Shaping an antibody against a TfoX C-terminal domain

How can an antibody cover exposed leucine and isoleucine side chains while accommodating the charged groups around them? That is the problem posed by this site on a TfoX C-terminal domain-containing protein from Gammaproteobacteria.

Target sequence: MSNDLLLLKNLGKTSVLWLHAVGIRTVDELRNRGSAGAYMAVCARGFRTSKVLLYALEGALLNIHWNELTPQHKQALLAQARALAQEHEIAHKLR

Starting antibody Fv: VH: QVQLVQSGAEVKKPGASVKVSCKASGYTFTDSRIHWVRQAPGQGLEWMGYILERFGSKKYNEKFKGKATMTSDTSASTAYMELSSLRSDDTAVYYCARSKLYRLSMDYWGQGTTVTVSS VL: DIVMTQSPSTLSASVGDRVTITCKASQSNKEELAWYQQKPGKAPKLLISDTSKLASGVPSRFSGSGSGTEFTLTISSLQPDDFATYFCQQSDSYQWTFGQGTKLEIK

In silico complex, binder last:
Amino acid sequence: MSNDLLLLKNLGKTSVLWLHAVGIRTVDELRNRGSAGAYMAVCARGFRTSKVLLYALEGALLNIHWNELTPQHKQALLAQARALAQEHEIAHKLR
Amino acid sequence: QVQLVQSGAEVKKPGASVKVSCKASGYTFTDSRIHWVRQAPGQGLEWMGYILERFGSKKYNEKFKGKATMTSDTSASTAYMELSSLRSDDTAVYYCARSKLYRLSMDYWGQGTTVTVSS
Amino acid sequence: DIVMTQSPSTLSASVGDRVTITCKASQSNKEELAWYQQKPGKAPKLLISDTSKLASGVPSRFSGSGSGTEFTLTISSLQPDDFATYFCQQSDSYQWTFGQGTKLEIK
């Protein structure tokens, strides 16, 4: 698979610029970060996003259109994102 | 160490069915796809389909729809493939193989299960 | 459907030779191309992913290259352990397609 993010399904110029802003510049870097991790990083920078970005990132990594994700898959992604958000908040509080 | 261990060889008569198992160990089973690949005697490799183990999503090669049924038991880290209405040209070695969730190459393979269909 | 055609179908070579196996796709695909080695009675083993990336534990005498519709596997100095059948494979996450194989035999 090409390492150029713009060649992935579901991603356009705006979403790729958001990924660049959080230090994700290649497909390998997106794989390493995962869909939920990348989504949370973009959200943490304050960009106006939606849950569709989360689904788009997962579909991009799987090389499928995000509409092909099952409802169960979408719910599991949201749970992953929520768990990452809680983990960051808990770590911060323990300081 | 990643390992896929398949069930043993099977001899079947035409019209029967067979269910092959593939037990995974050494990694998080739900972080993978499990593929099934067929190799008829003296022939090349033929992809049959996969299960995306995290969510149970399946994809079949069109050629094997209606012939093959793939399932998984994630609590046992085990994938299954059932072949129905066996014919003599279903005689082959059947492999399970893993790909990482976001990779397309098959980095670990089971030892293969020989299915022989003869009258 | 993408058809993967390998050449040659059979290759005879001696230990120490440099050998090249080619794989041609019927249409261009921007997806991963992989190479596998299979010895008689054994499962295939991943050699190369993403056209040129060596899999873990694979000797550096193996290399892959190519783009578009034409790809090559090269063994720079053939060893006794390298006599096997080699398969290329392309995927777009909807379909996985293998080449027909190249049998590498001792001369």

Nothing here is assayed; all structures and effects on binding are model predictions. H: and L: mark the antibody's heavy and light chains, target residues carry no prefix, and numbering is sequential along each chain. Each step alters the parent, the best design so far.

1. Problem: Is it true that H:Y102→V/L:K30→L would leave binding unaffected? Solution: No, predicted binding drops sharply, and the parent stays. H:Y102 lies against R31, E58, L61 and L62 and hydrogen-bonds to E58, whereas L:K30 only grazes M1. The variant cannot be placed reliably, so it is only an inference that valine is too short to replace the tyrosine.

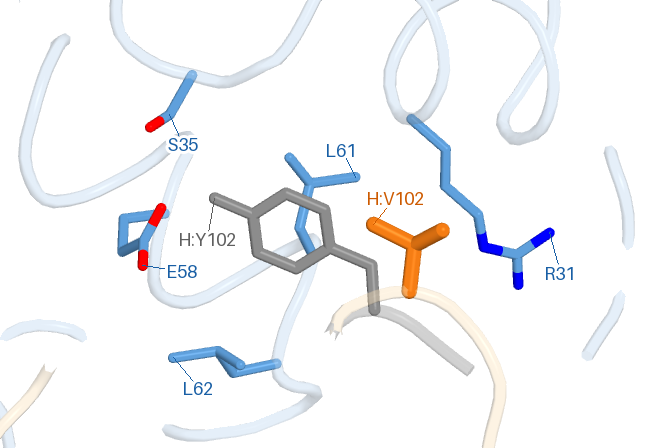
H:Y102→V overlaid on the parent's pose, with the old side chain gray, the new one orange and target residues R31, E58, L61 and L62 blue. Only one of the repeated predictions is pictured each time, with dashes for its possible hydrogen bonds; the text follows the consensus of the predictions, so the two can differ.

2. Problem: What verdict would you give H:L52→I/L:E31→F? Solution: Favourable; predicted binding goes up, and this becomes the parent. L:E31 hardly reaches M1, but the phenylalanine rests on N63. H:I52 gives up the leucine's contact with L62, which H:L101 now meets. The added aromatic packing may help, though neither substitution is tested alone.

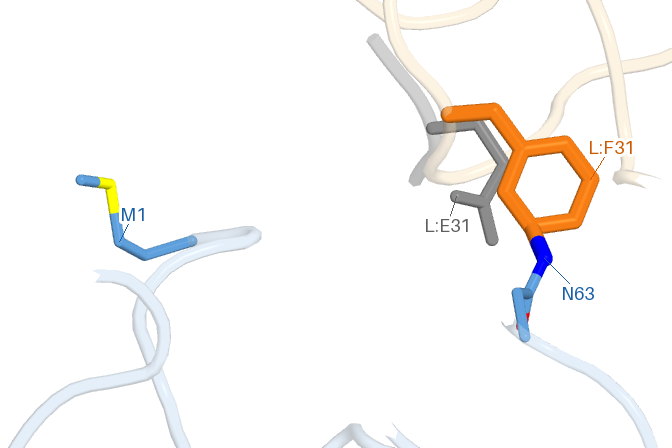
L:E31→F with target residues M1 and N63.

3. Problem: How would you characterise H:E53→S/H:F55→S/H:Y102→P? Solution: Very unfavourable: modelled binding suffers badly, and the parent is kept. H:E53 merely brushes Q72, but H:F55 covers H73 and A76, and H:Y102 spans R31, E58, L61 and L62. No dependable pose emerges, plausibly because both aromatic rings disappear together.

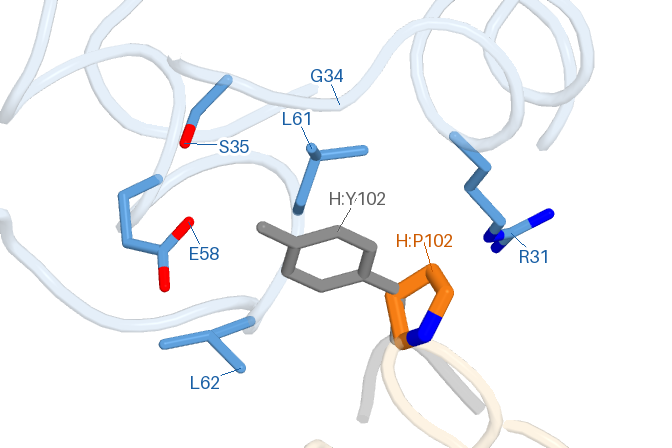
H:Y102→P overlaid on the parent's pose, with target residues R31, E58, L61 and L62.

4. Problem: Would H:F55→S/H:R103→F/L:D50→H likely compromise the antibody's hold? Solution: Yes, the predicted hold weakens, so the parent stays. H:S55 still touches H73 but loses A76 and a backbone hydrogen bond to T70. H:F103 remains against R31 without arginine's salt bridge to D28, L:H50 skims R31, and L:F31 leaves N63. Reduced packing at H:55 may contribute, but its share is not isolated.

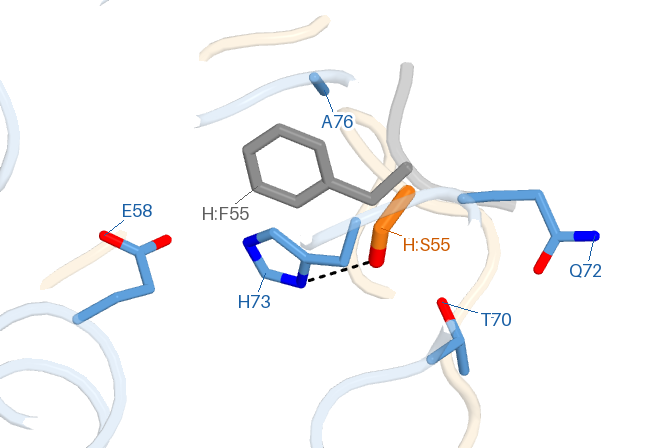
H:F55→S with target residues T70, H73 and A76.

5. Problem: Is it true that L:E32→F would leave binding unaffected? Solution: No, binding is predicted to rise, giving a new parent. The glutamate has no lasting contact, whereas phenylalanine meets L8, suggesting that a nonpolar ring suits this edge better than a charge. The pose also shifts: H:L104 reaches N63 and L:K30 reaches L7, while L:F31 leaves N63 and L:S93 loses its hydrogen bond to the L62 backbone.

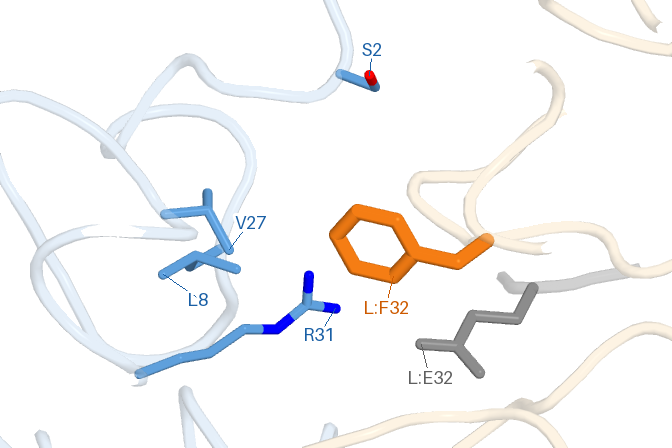
L:E32→F with target residues S2, L8, V27 and R31.

6. Problem: What verdict would you give H:R33→L/L:S93→N? Solution: Neutral; computed binding is flat, and the parent stands. L:N93 keeps the backbone hydrogen bond with N63, adds one to the H65 backbone and contacts H65 and E68. H:L33, however, loses arginine's packing against L62. The changes may cancel, or each may matter little.

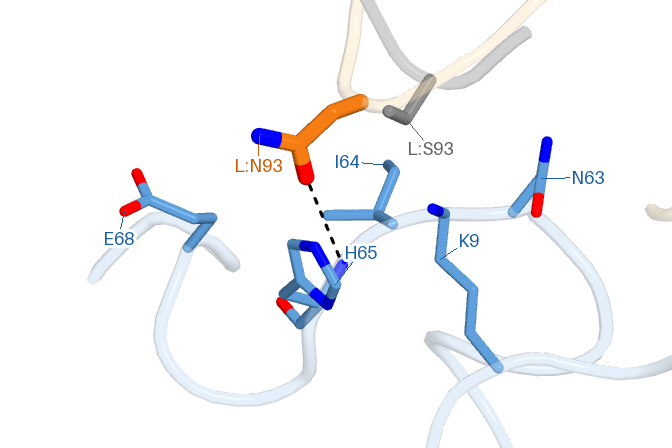
L:S93→N with target residues N63, H65 and E68.

7. Problem: How would you characterise H:G56→F? Solution: Neutral: predicted binding is essentially unaltered, and glycine stays. A glancing contact with Q72 gives way to one with T70, so the ring apparently finds little to cover.

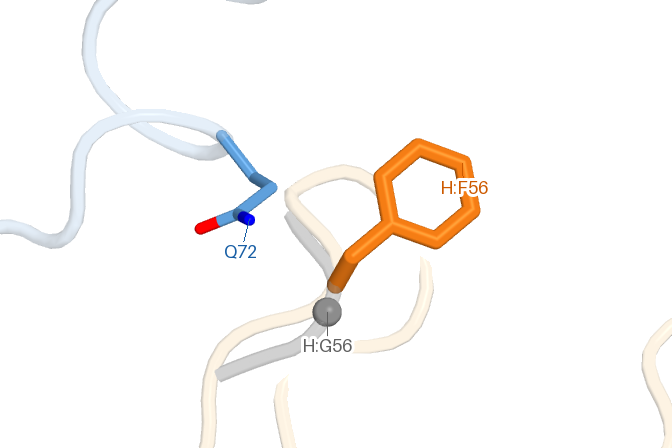
H:G56→F with target residue Q72.

8. Problem: Would H:R33→M/L:N29→V/L:Q95→P likely compromise the hold? Solution: Unlikely; the hold is expected to tighten, and all three are carried forward. Methionine contacts L62 as arginine does, but without a charge, while neither light-chain position steadily touches the target before or after. H:F55 extends to L77 and Q80, and H:S57 meets H73. However, H:L101 leaves L62, L:F32 leaves L8, and L:D92 loses a salt bridge to K9. These mixed changes single out no substitution as the cause.

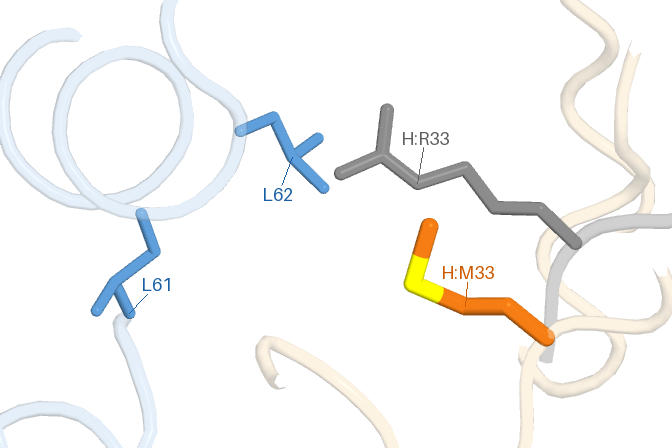
H:R33→M with target residues L61 and L62.

9. Problem: Is it true that L:Y94→L would leave binding unaffected? Solution: Yes, predicted binding hardly moves, and the parent remains. Leucine keeps the I64 contact but loses N63 and the hydrogen bond to the L62 backbone. Nonpolar contact may suffice here, or new hydrogen bonds from H:K59 and L:D92 may compensate.

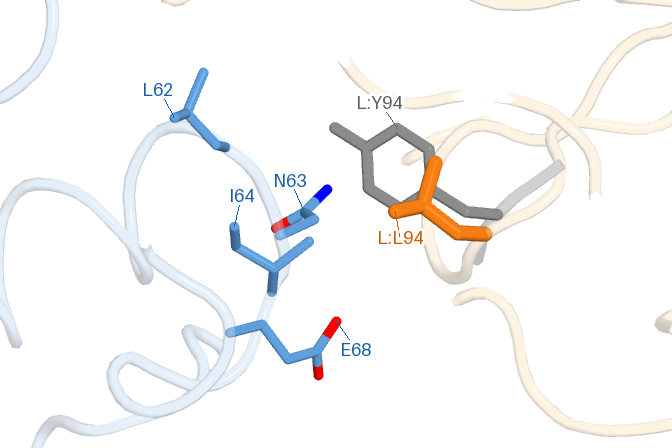
L:Y94→L with target residues L62, N63, I64 and E68.

10. Problem: What verdict would you give L:Y94→R? Solution: Unfavourable; modelled binding goes down, so tyrosine stays. Arginine touches I64 and even forms a salt bridge with E68. It gives up the same tyrosine contacts as leucine, so the penalty may come from stripping water off a charge beside I64. L:F31 also loses contact with S2.

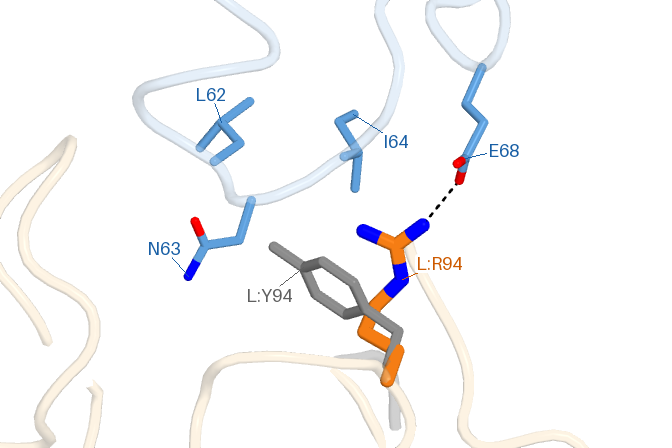
L:Y94→R with target residues L62, N63, I64 and E68.

11. Problem: How would you characterise H:R103→Y? Solution: Neutral: computed binding is about the same, and the parent is retained. Tyrosine preserves the packing against R31 and the hydrogen bond to N32. Losing the D28 salt bridge may be balanced by removing a positive charge next to R31.

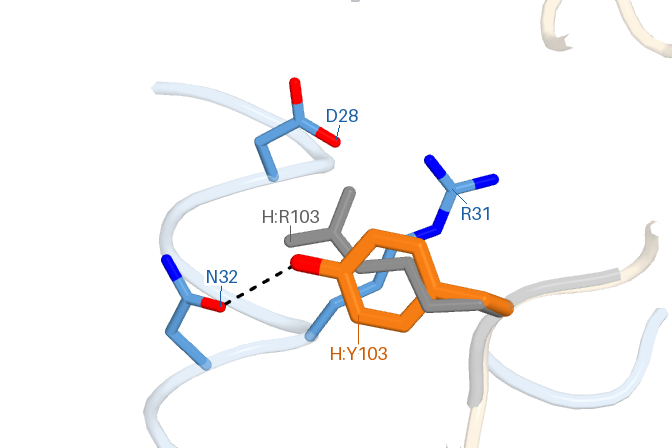
H:R103→Y with target residues D28, R31 and N32.

12. Problem: Would H:K59→T likely compromise the hold? Solution: Unlikely; the predicted hold stays much the same, and the parent is unchanged. Lysine only brushes I64, and threonine makes no persistent contact. H:L104 slips off N63, apparently at little cost.

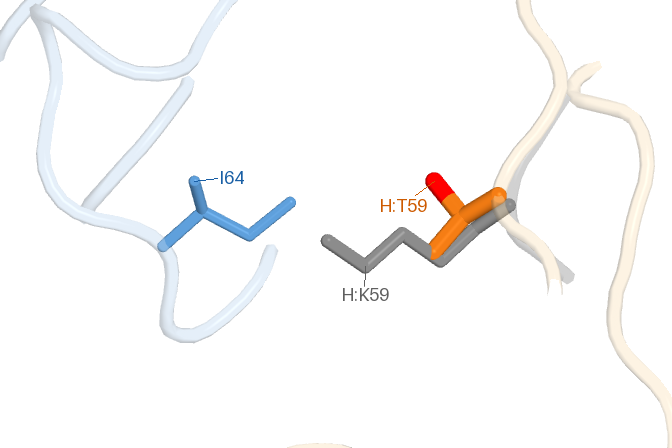
H:K59→T with target residue I64.

13. Problem: Is it true that H:Y50→V/H:Y102→D/H:L104→W would leave binding unaffected? Solution: No, predicted binding falls steeply, and the parent stays. H:D102 holds on to R31 but loses tyrosine's contacts with G34, S35, E58, L61 and L62. H:V50 loses a faint touch on L62, and H:F55 leaves L77 and Q80. H:W104 spreads beyond N63 to L8, V27, R31 and L61 without rescuing the design. A short acid probably suits the surface around E58 poorly, though the three effects are entangled.

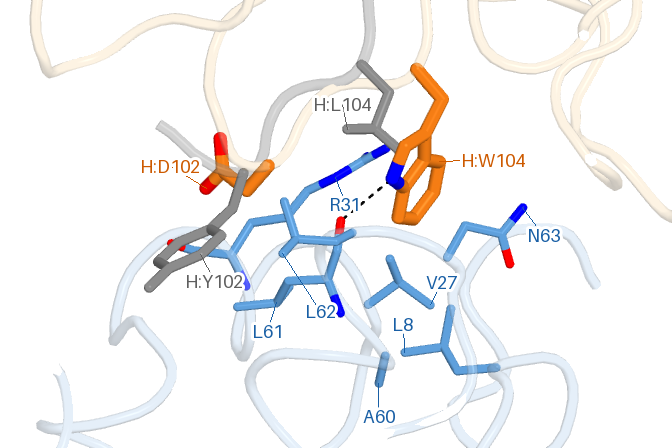
H:Y102→D/H:L104→W with target residues L8, V27, R31, L61, L62 and N63.

14. Problem: What verdict would you give H:L101→D? Solution: Neutral; expected binding is flat, and leucine is kept. It has no steady partner in this parent, and aspartate scarcely reaches R31. H:Y102 loses G34 and S35, and H:R103 stops packing against R31, while H:L104 gains L62, a rearrangement the loop seems to tolerate.

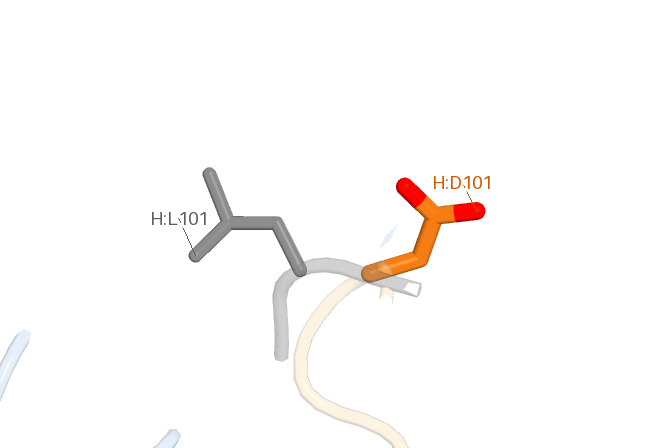
H:L101→D, with no target residue near enough to draw.

15. Problem: How would you characterise H:E53→I/H:R103→Y/L:Y94→F? Solution: Neutral: predicted binding is practically unaltered, so the parent stands. Neither residue at H:53 engages the target. H:Y103 keeps R31 and N32 but not D28, and L:F94 keeps I64 but not L62 or N63, echoing the tolerance seen in steps 9 and 11.

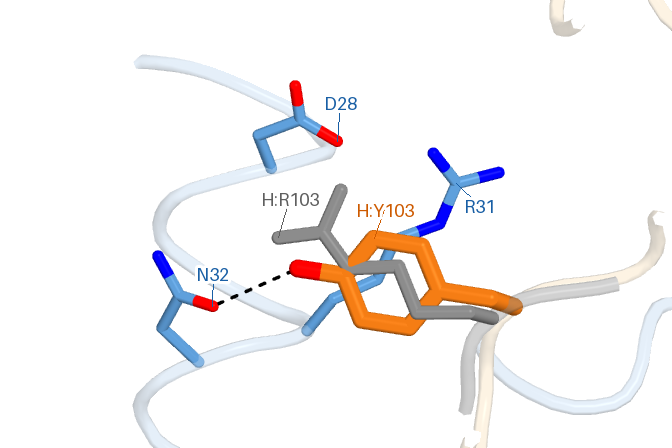
H:R103→Y with target residues D28, R31 and N32.

The best design overall comes from step 8 and is predicted to bind far better than the start. It carries H:R33→M/H:L52→I/L:N29→V/L:E31→F/L:E32→F/L:Q95→P.

Final sequence: VH: QVQLVQSGAEVKKPGASVKVSCKASGYTFTDSMIHWVRQAPGQGLEWMGYIIERFGSKKYNEKFKGKATMTSDTSASTAYMELSSLRSDDTAVYYCARSKLYRLSMDYWGQGTTVTVSS VL: DIVMTQSPSTLSASVGDRVTITCKASQSVKFFLAWYQQKPGKAPKLLISDTSKLASGVPSRFSGSGSGTEFTLTISSLQPDDFATYFCQQSDSYPWTFGQGTKLEIK

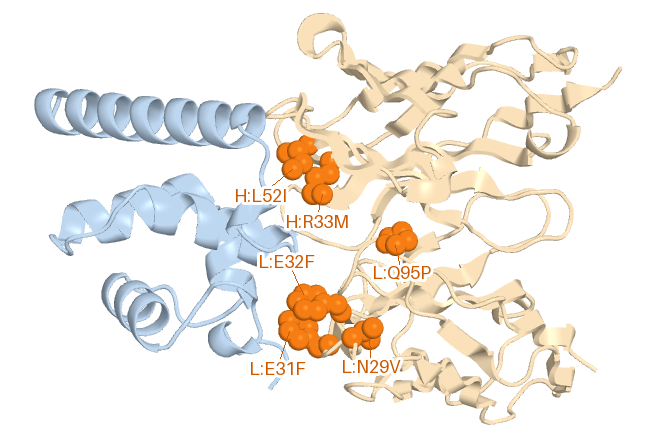
The whole final complex, with the target pale blue, the antibody pale orange and side chains that differ from the start as orange spheres.

What does this target want from a binder? The predictions favour aromatic rings that find a surface to cover. Tyrosine at H:102 lies across R31, L61 and L62 while hydrogen-bonding to S35 and E58, and phenylalanine at H:55 covers the helix bearing H73, A76, L77 and Q80. Every variant replacing either fares worse, although always alongside other substitutions.

The favoured design also surrounds L62 with nonpolar H:M33 and H:I52, and replaces two light-chain glutamates with phenylalanine. L:F31 ends up on S2, L7 and V27, and L:F32, the only gain shown by a lone substitution, on N63. H:103 accepts arginine or tyrosine, and L:94 accepts tyrosine, phenylalanine or leucine against I64.

The predictions argue against small side chains at H:55 or H:102 and against arginine at L:94. They also warn that an extra salt bridge or a larger side chain is no guarantee of a better design.